# Minibinder mutants against leucine-rich melanocyte differentiation-associated protein

Our target is leucine-rich melanocyte differentiation-associated protein.

Target sequence: MAGSESKVVVNETQVSYIGQDCKEIPEFLGRKFGHLAKRLDLSFNLLSSSECSVLNISKSASEAFTQSAAALITLGSLEGLKEFSSLEELILDNNLLGNDLLLPKLPHLHTLTLNKNQITELESLLDHLAEVLPSLEYLSLLGNQACPNELVSLDKDEDDYQRYRYFVLYKLPNLKFLDTRKVSKKEHKEAMERGAFMKVMKPNDSKIID

Starting minibinder: SDGYISKFKKSDLSEKEQELFDKYNGRLMQDYIDEIREIEKEIAENPDEDNKDLRKLLKRLKISLMNFLKIVKREAKQ

The two are predicted to dock like this:
């Protein structure tokens, strides 16, 4: 089977378009499968969210241009997701997504994976996810700089990862699984009690002692 | 294929495939391998519990690992 459409794998409501080097979601995916897809796997592509930062034009010429800039704010390479209003699972692993990624509102999405992307900051991302993904129960951020489970810290990798988990759970209290691990009742309790104090800190700010 | 994935080890791959496995996404996929086994163990040890959510997670991890292995094997051929 020839052509890019022949590379799509469809099984009932599961649609996979993996490893096709796409820089945006192909229009045909939404047209053909947006109404039926409950699981969409776009892993191992070249999806990026940098287009929104281009529209963030600074202060010069700003006030007249502000109306036009607001109209030009888009979801970037993820714009095609608007066609998938019934989506329950979205796999975006191994793409080029950064801190400025924007998802449409996906009211039925319970599973999102963003492993091995370029996410370096948590708070604005988690606030966005809480707003647009009200049903989210599974999140994975493994392999991003914002997830401190791989980097060699001189002293406290496991403590850093636990603080990260509490902060994520504080922002997304309905998660059942984070980073392939079940969220225990104890973690939920600790996150509700202490998660606000676990805000991700810049490296030098962590030296608050005595 | 489900049974194979439950028992998959990186050592089942050729040397070229293992290099691509490590280079491309090996640590994440090793976490998936480990978690698949832990979830299967938990279900087997707690058959009277409601395991619906764990079975959904298990299926998704297995599909993700199978798709990753397909990419590794495709790239190993050139």
């Amino acid at each position: 089977m020839a052509g890019s459409e022949s590379k799509v794998v469809v099984n009932e409501t599961q649609v996979s378009y993996i490893g096709q080097d796409c820089k945006e979601i192909p229009e045909f995916l939404g047209r053909k499968f947006g109404h039926l897809a409950k699981r969409l796997d776009l892993s191992f592509n070249l999806l990026s969210s940098s287009e929104c930062s281009v529209l963030n034009i600074s202060k010069s010429a700003s006030e007249a241009f502000t109306q036009s800039a607001a109209a030009l704010i888009t979801l970037g390479s993820l714009e095609g997701l608007k066609e998938f209003s019934s989506l329950e699972e979205l796999i975006l692993d191994n793409n080029l997504l950064g801190n400025d990624l924007l998802l449409p509102k996906l009211p039925h999405l319970h599973t999102l994976t963003l492993n091995k992307n370029q996410i370096t900051e948590l708070e604005s991302l988690l606030d966005h996810l809480a707003e647009v993904l009200p049903s989210l129960e599974y999140l994975s951020l493994l392999g991003n700089q914002a997830c401190p489970n791989e980097l060699v810290s001189l002293d406290k990798d496991e403590d850093d990862y636990q603080r990260y988990r509490y902060f994520v759970l504080y922002k997304l209290p309905n998660l059942k699984f984070l980073d392939t691990r079940k969220v225990s009742k104890k973690e939920h309790k600790e996150a509700m009690e202490r998660g606000a104090f676990m805000k991700v800190m810049k490296p030098n700010d962590s030296k608050i002692i005595d | 294929s489900d049974g194979y994935i439950s028992k998959f080890k990186k050592s089942d791959l050729s040397e070229k495939e293992q290099e691509l496995f490590d280079k491309y996404n090996g640590r994440l996929m090793q976490d998936y391998i480990d978690e698949i086994r832990e979830i299967e163990k938990e279900i087997a040890e707690n058959p009277d519990e409601d395991n619906k959510d764990l079975r959904k997670l298990l299926k998704r991890l297995k599909i993700s690992l199978m798709n990753f292995l397909k990419i590794v094997k495709r790239e190993a051929k050139q």

Every structure and outcome here is a computed prediction, and none has been checked by experiment.

## M29K

Bottom line on M29K: poorer predicted binding. M29, in binder helix 3, has no lasting contact with the target, yet with lysine there the binder can't be placed reliably. The contacts don't explain this result.

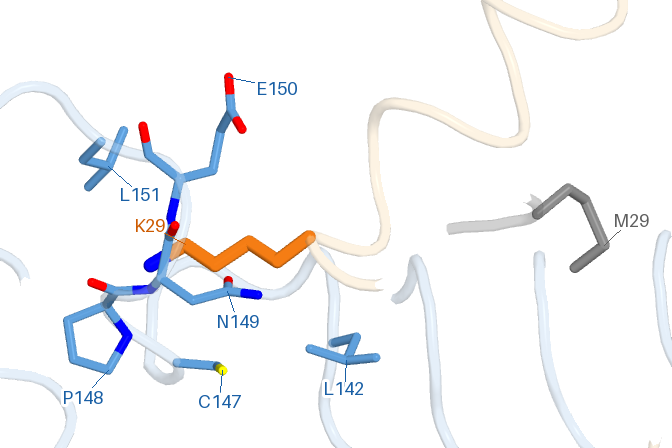
M29K laid onto the parent's pose near target L142, E150 and L151, with the old side chain gray, the new one orange and target residues blue. Throughout, dashed lines are the polar contacts of just the one model drawn; the text goes by what most predictions agree on, which may be fewer bonds.

## L28H

I'd call L28H a predicted loser for binding the target. In the parent sequence, this helix 3 leucine rests against target N115 and L142. The mutant has no dependable pose, perhaps because a polar ring is a poor partner for the greasy side chain of L142.

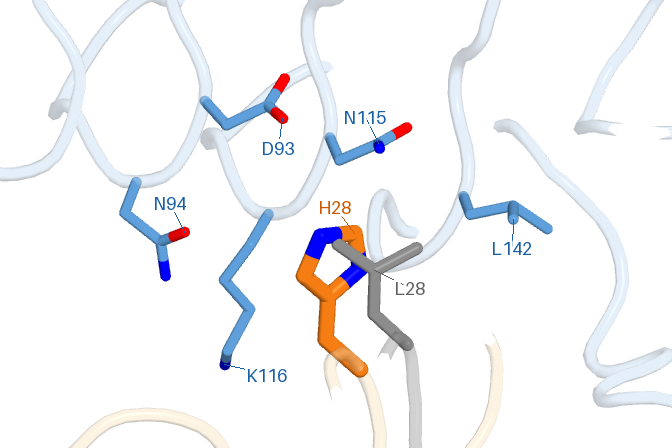
L28H with target N115, K116 and L142.

## Y32S

The binder is changed by Y32S, and what follows for predicted binding is impairment. Y32, also in helix 3, hydrogen-bonds to target N115 and leans on T180, whereas the mutant's placement is uncertain. Serine keeps a hydroxyl but is probably too short to span those partners.

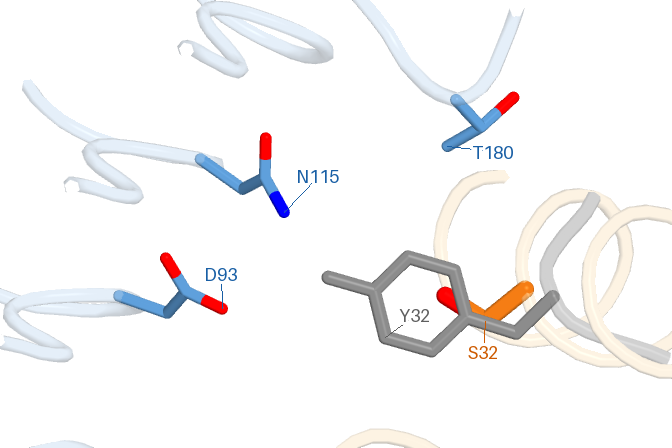
Y32S with target D93, N115 and T180.

## R27N

Under R27N, the modelled interface becomes neither stronger nor weaker. R27 in helix 3 lies against target E150 and forms a salt bridge with it, while asparagine finds no regular partner. Apparently that bridge contributes little. We keep the parent sequence.

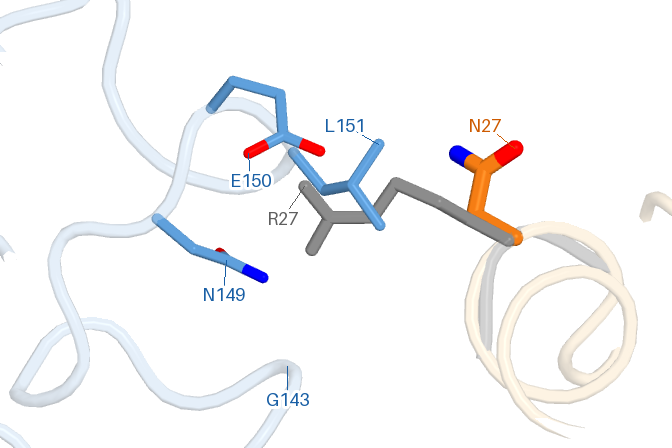
R27N with target N149, E150 and L151.

## N25H

Owing to N25H, the complex is predicted to weaken. From a binder loop, N25 hydrogen-bonds to target N94 and touches K116. With histidine, no convincing arrangement emerges. The bulkier ring may be unable to reproduce the amide's bonding geometry.

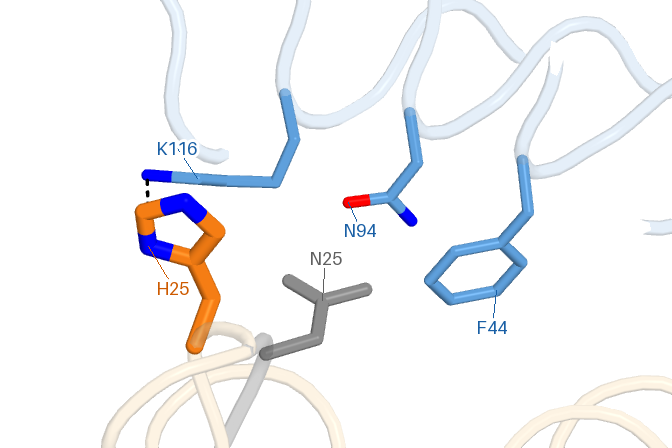
N25H with target F44, N94 and K116.

## R27D

The R27D change seems to do nothing for predicted binding. Reversing the charge trades the salt bridge to target E150 for one to target K116. Positive, neutral and negative residues all fare about alike here, which suggests that neither bridge matters much. R27 stays.

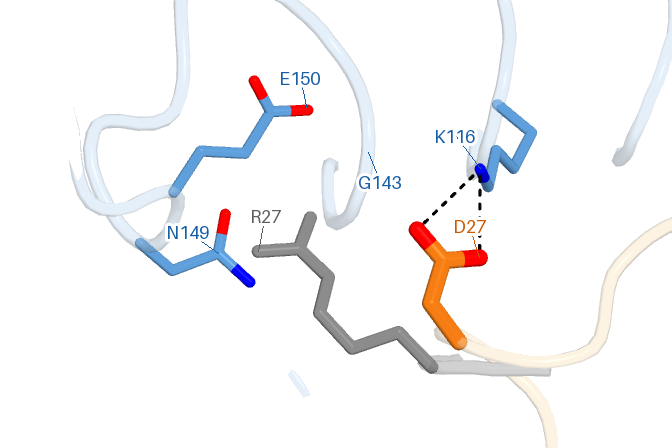
R27D with target K116 and E150.

## L28K

Bottom line on L28K: binding is expected to be poorer. Where leucine meets target N115 and L142, lysine leaves us without a trustworthy pose. As with histidine, I suspect the trouble is a polar group at a site that prefers hydrocarbon.

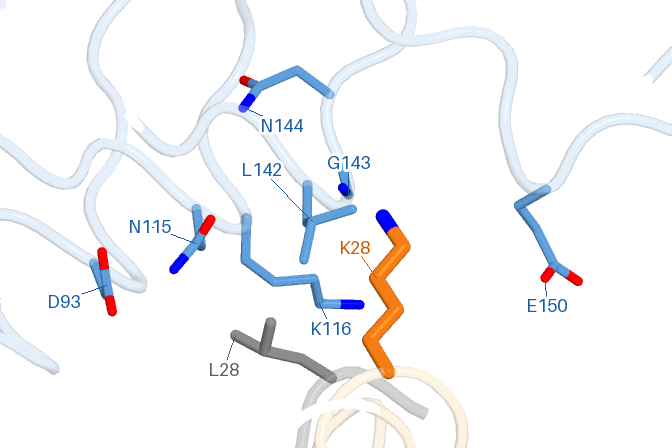
L28K laid onto the parent's pose, with target N115, K116 and L142.

## Y32V

I'd call Y32V a loser for modelled binding. The binder no longer settles into a clear position. Valine has no hydroxyl for target N115 and little reach toward T180. Since serine also falls short, neither a small polar nor a small greasy residue appears able to replace tyrosine.

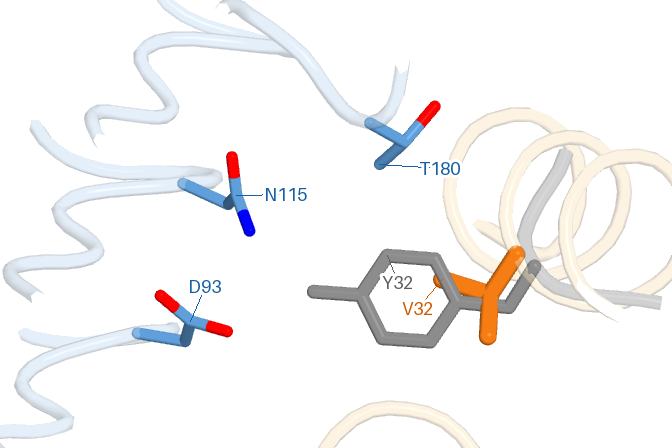
Y32V laid onto the parent's pose, with target D93, N115 and T180.

## R60H

The binder is changed by R60H, and what follows is a large predicted enhancement of binding. In helix 4, R60 lies against E89 and T111 on the target's strands. Histidine keeps T111, exchanges E89 for Y138, and hydrogen-bonds to target R39. Binder S64 also gains a hydrogen bond to R39, while binder R74 loses its bond to the backbone of target G19.

Why might this help? Arginine brings positive charge close to the target's own arginine, whereas a compact, neutral histidine can accept a hydrogen bond from it. This mutant becomes the parent sequence.

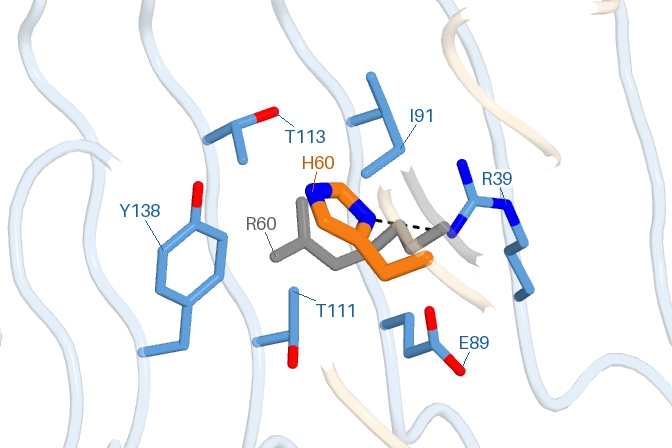
R60H with target R39, E89, T111 and Y138.

## N67Y

Under N67Y, the predicted interface becomes far weaker. In the new parent sequence, N67 of helix 4 touches target I18 and hydrogen-bonds to D41. Tyrosine keeps I18 and reaches target V9 and S16, and binder N25 picks up target F44, but the D41 bond is gone. The added packing apparently can't make up for losing that bond or for accommodating a bulky ring.

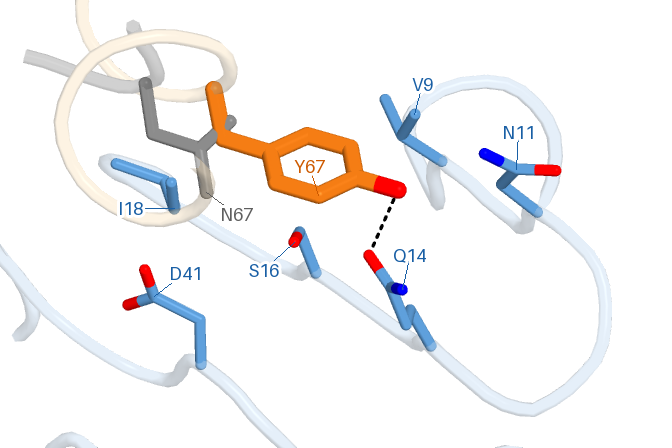
N67Y with target V9, S16, I18 and D41.

## F68L

Owing to F68L, the computed complex weakens greatly. Both side chains reach from helix 4 to target F44, so a change of partner can't be the explanation. My inference is that two aromatic rings fit together in a way the smaller, branched leucine can't copy.

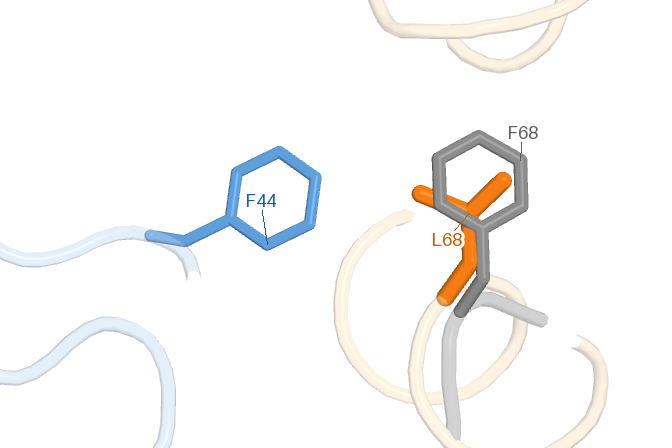
F68L with target F44.

## L54E

The L54E change seems to leave predicted binding where it is. This helix 4 position gives up contact with target F177 for a salt bridge to target K182, and binder N25 gains a hydrogen bond to target K116. The gains and the loss may simply cancel, and we keep leucine.

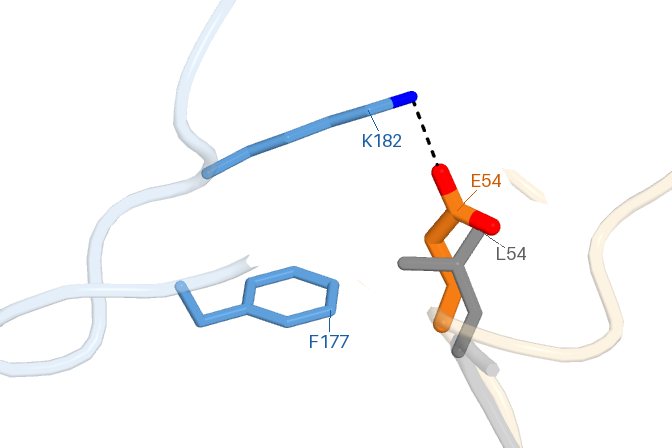
L54E with target F177 and K182.

## L28N

Bottom line on L28N: poorer computed binding. In the current parent sequence, leucine nestles among target N115, L142 and L151, and asparagine retains only L142. Histidine, lysine and asparagine thus all point to a preference for nonpolar packing against these target loops.

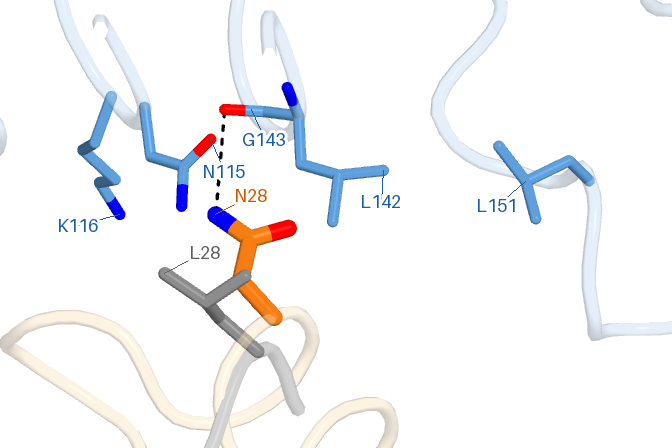
L28N with target N115, L142 and L151.

## H60Y

I'd call H60Y a heavy loser for predicted binding. Histidine bonds to target R39 while sitting against T111 and Y138, but the tyrosine mutant can't be positioned with any certainty. Its longer side chain probably crowds the site and puts its polar group out of position for R39.

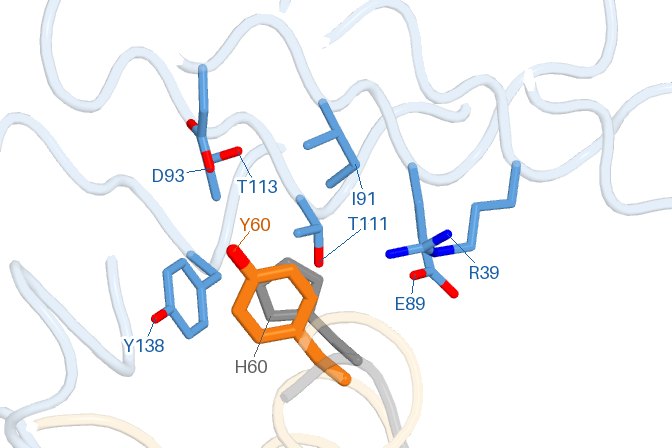
H60Y with target R39, T111 and Y138.

## L57F

The binder is changed by L57F, and the expected result is enhanced binding. Leucine in helix 4 already touches target Y138 and F177. Phenylalanine keeps both and extends to T180, its broad ring plausibly suiting this aromatic patch.

Binder N25 also gains contact with target F44 and a hydrogen bond to K116. We've seen each of those in a mutant that brings no improvement, so I wouldn't lean on them. L57F joins R60H in the parent sequence.

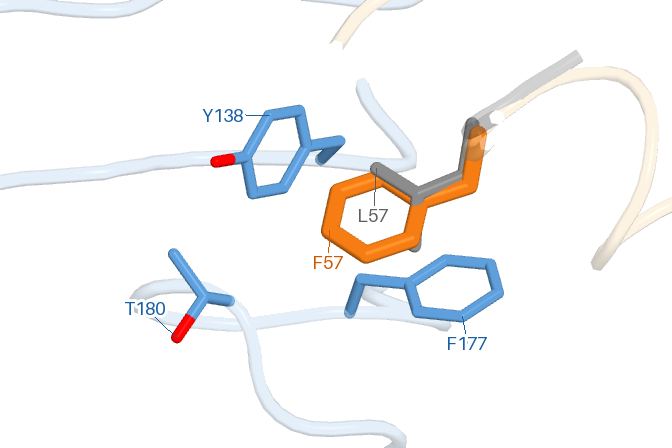
L57F with target Y138, F177 and T180.

## H60F

Under H60F, the interface is predicted to become weaker. Phenylalanine spreads over target R39, E89, I91, T111 and T113, but gives up histidine's hydrogen bond to R39 and its contact with Y138. Taken with arginine and tyrosine, this suggests that a small ring with a well-placed acceptor matters more here than broad coverage.

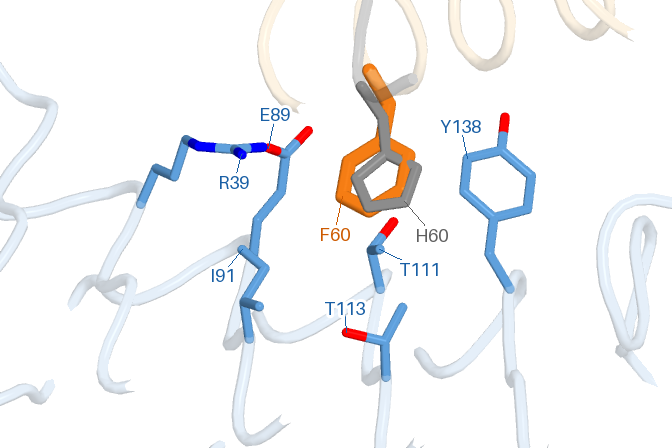
H60F with target R39, E89, I91, T111, T113 and Y138.

## I71F

Owing to I71F, the modelled complex strengthens. I71 in helix 4 touches target I18 and F44 in the starting design, but only I18 in the current parent sequence. Phenylalanine reaches both, and likely builds a small aromatic cluster with target F44 and binder F68. We carry this mutation forward.

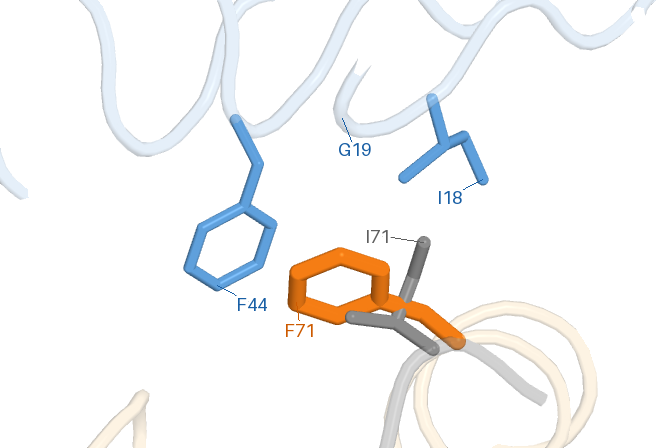
I71F with target I18, G19 and F44.

## R60H, L57F and I71F together

The best design in the series carries R60H, L57F and I71F, all in helix 4. It is predicted to bind far better than the start, and its interface is modelled with confidence.

Final sequence: SDGYISKFKKSDLSEKEQELFDKYNGRLMQDYIDEIREIEKEIAENPDEDNKDLRKFLKHLKISLMNFLKFVKREAKQ

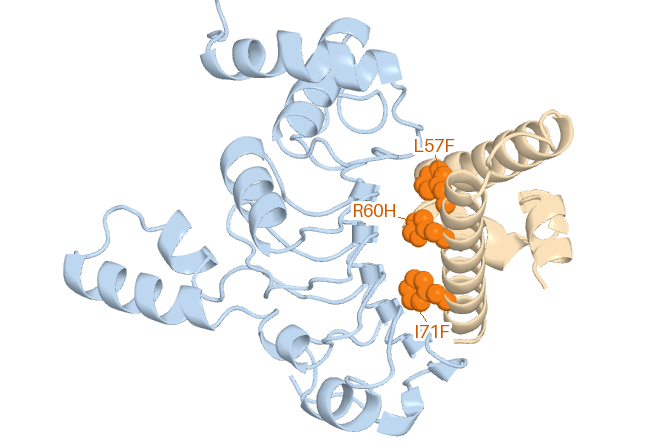
The whole final complex, with the target pale blue, the binder pale orange and the side chains changed by L57F, R60H and I71F as orange spheres.

So what does this target want? Along binder helix 4, the predictions favor a polar centre with aromatic rings on either side. In the centre, H60 and S64 hydrogen-bond to target R39, and position 67 does much better with asparagine than tyrosine, although its bond to target D41 is absent from the final model. On one side, binder F57 covers target Y138, F177 and T180. On the other, binder F68 and F71 meet target F44, with F71 also touching I18.

In and just before helix 3, the predictions favor the small amide of binder N25 for target N94, nonpolar L28 against target L142, and Y32 with the reach to bond to target N115. Binder positions 27 and 54 tolerate the replacements tried, though new salt bridges there bring no predicted gain.

They argue against polar residues at binder position 28, short ones at 32, histidine at 25, lysine at 29, tyrosine at 67 and leucine at 68. And at position 60, they favor compact histidine over arginine and both larger rings.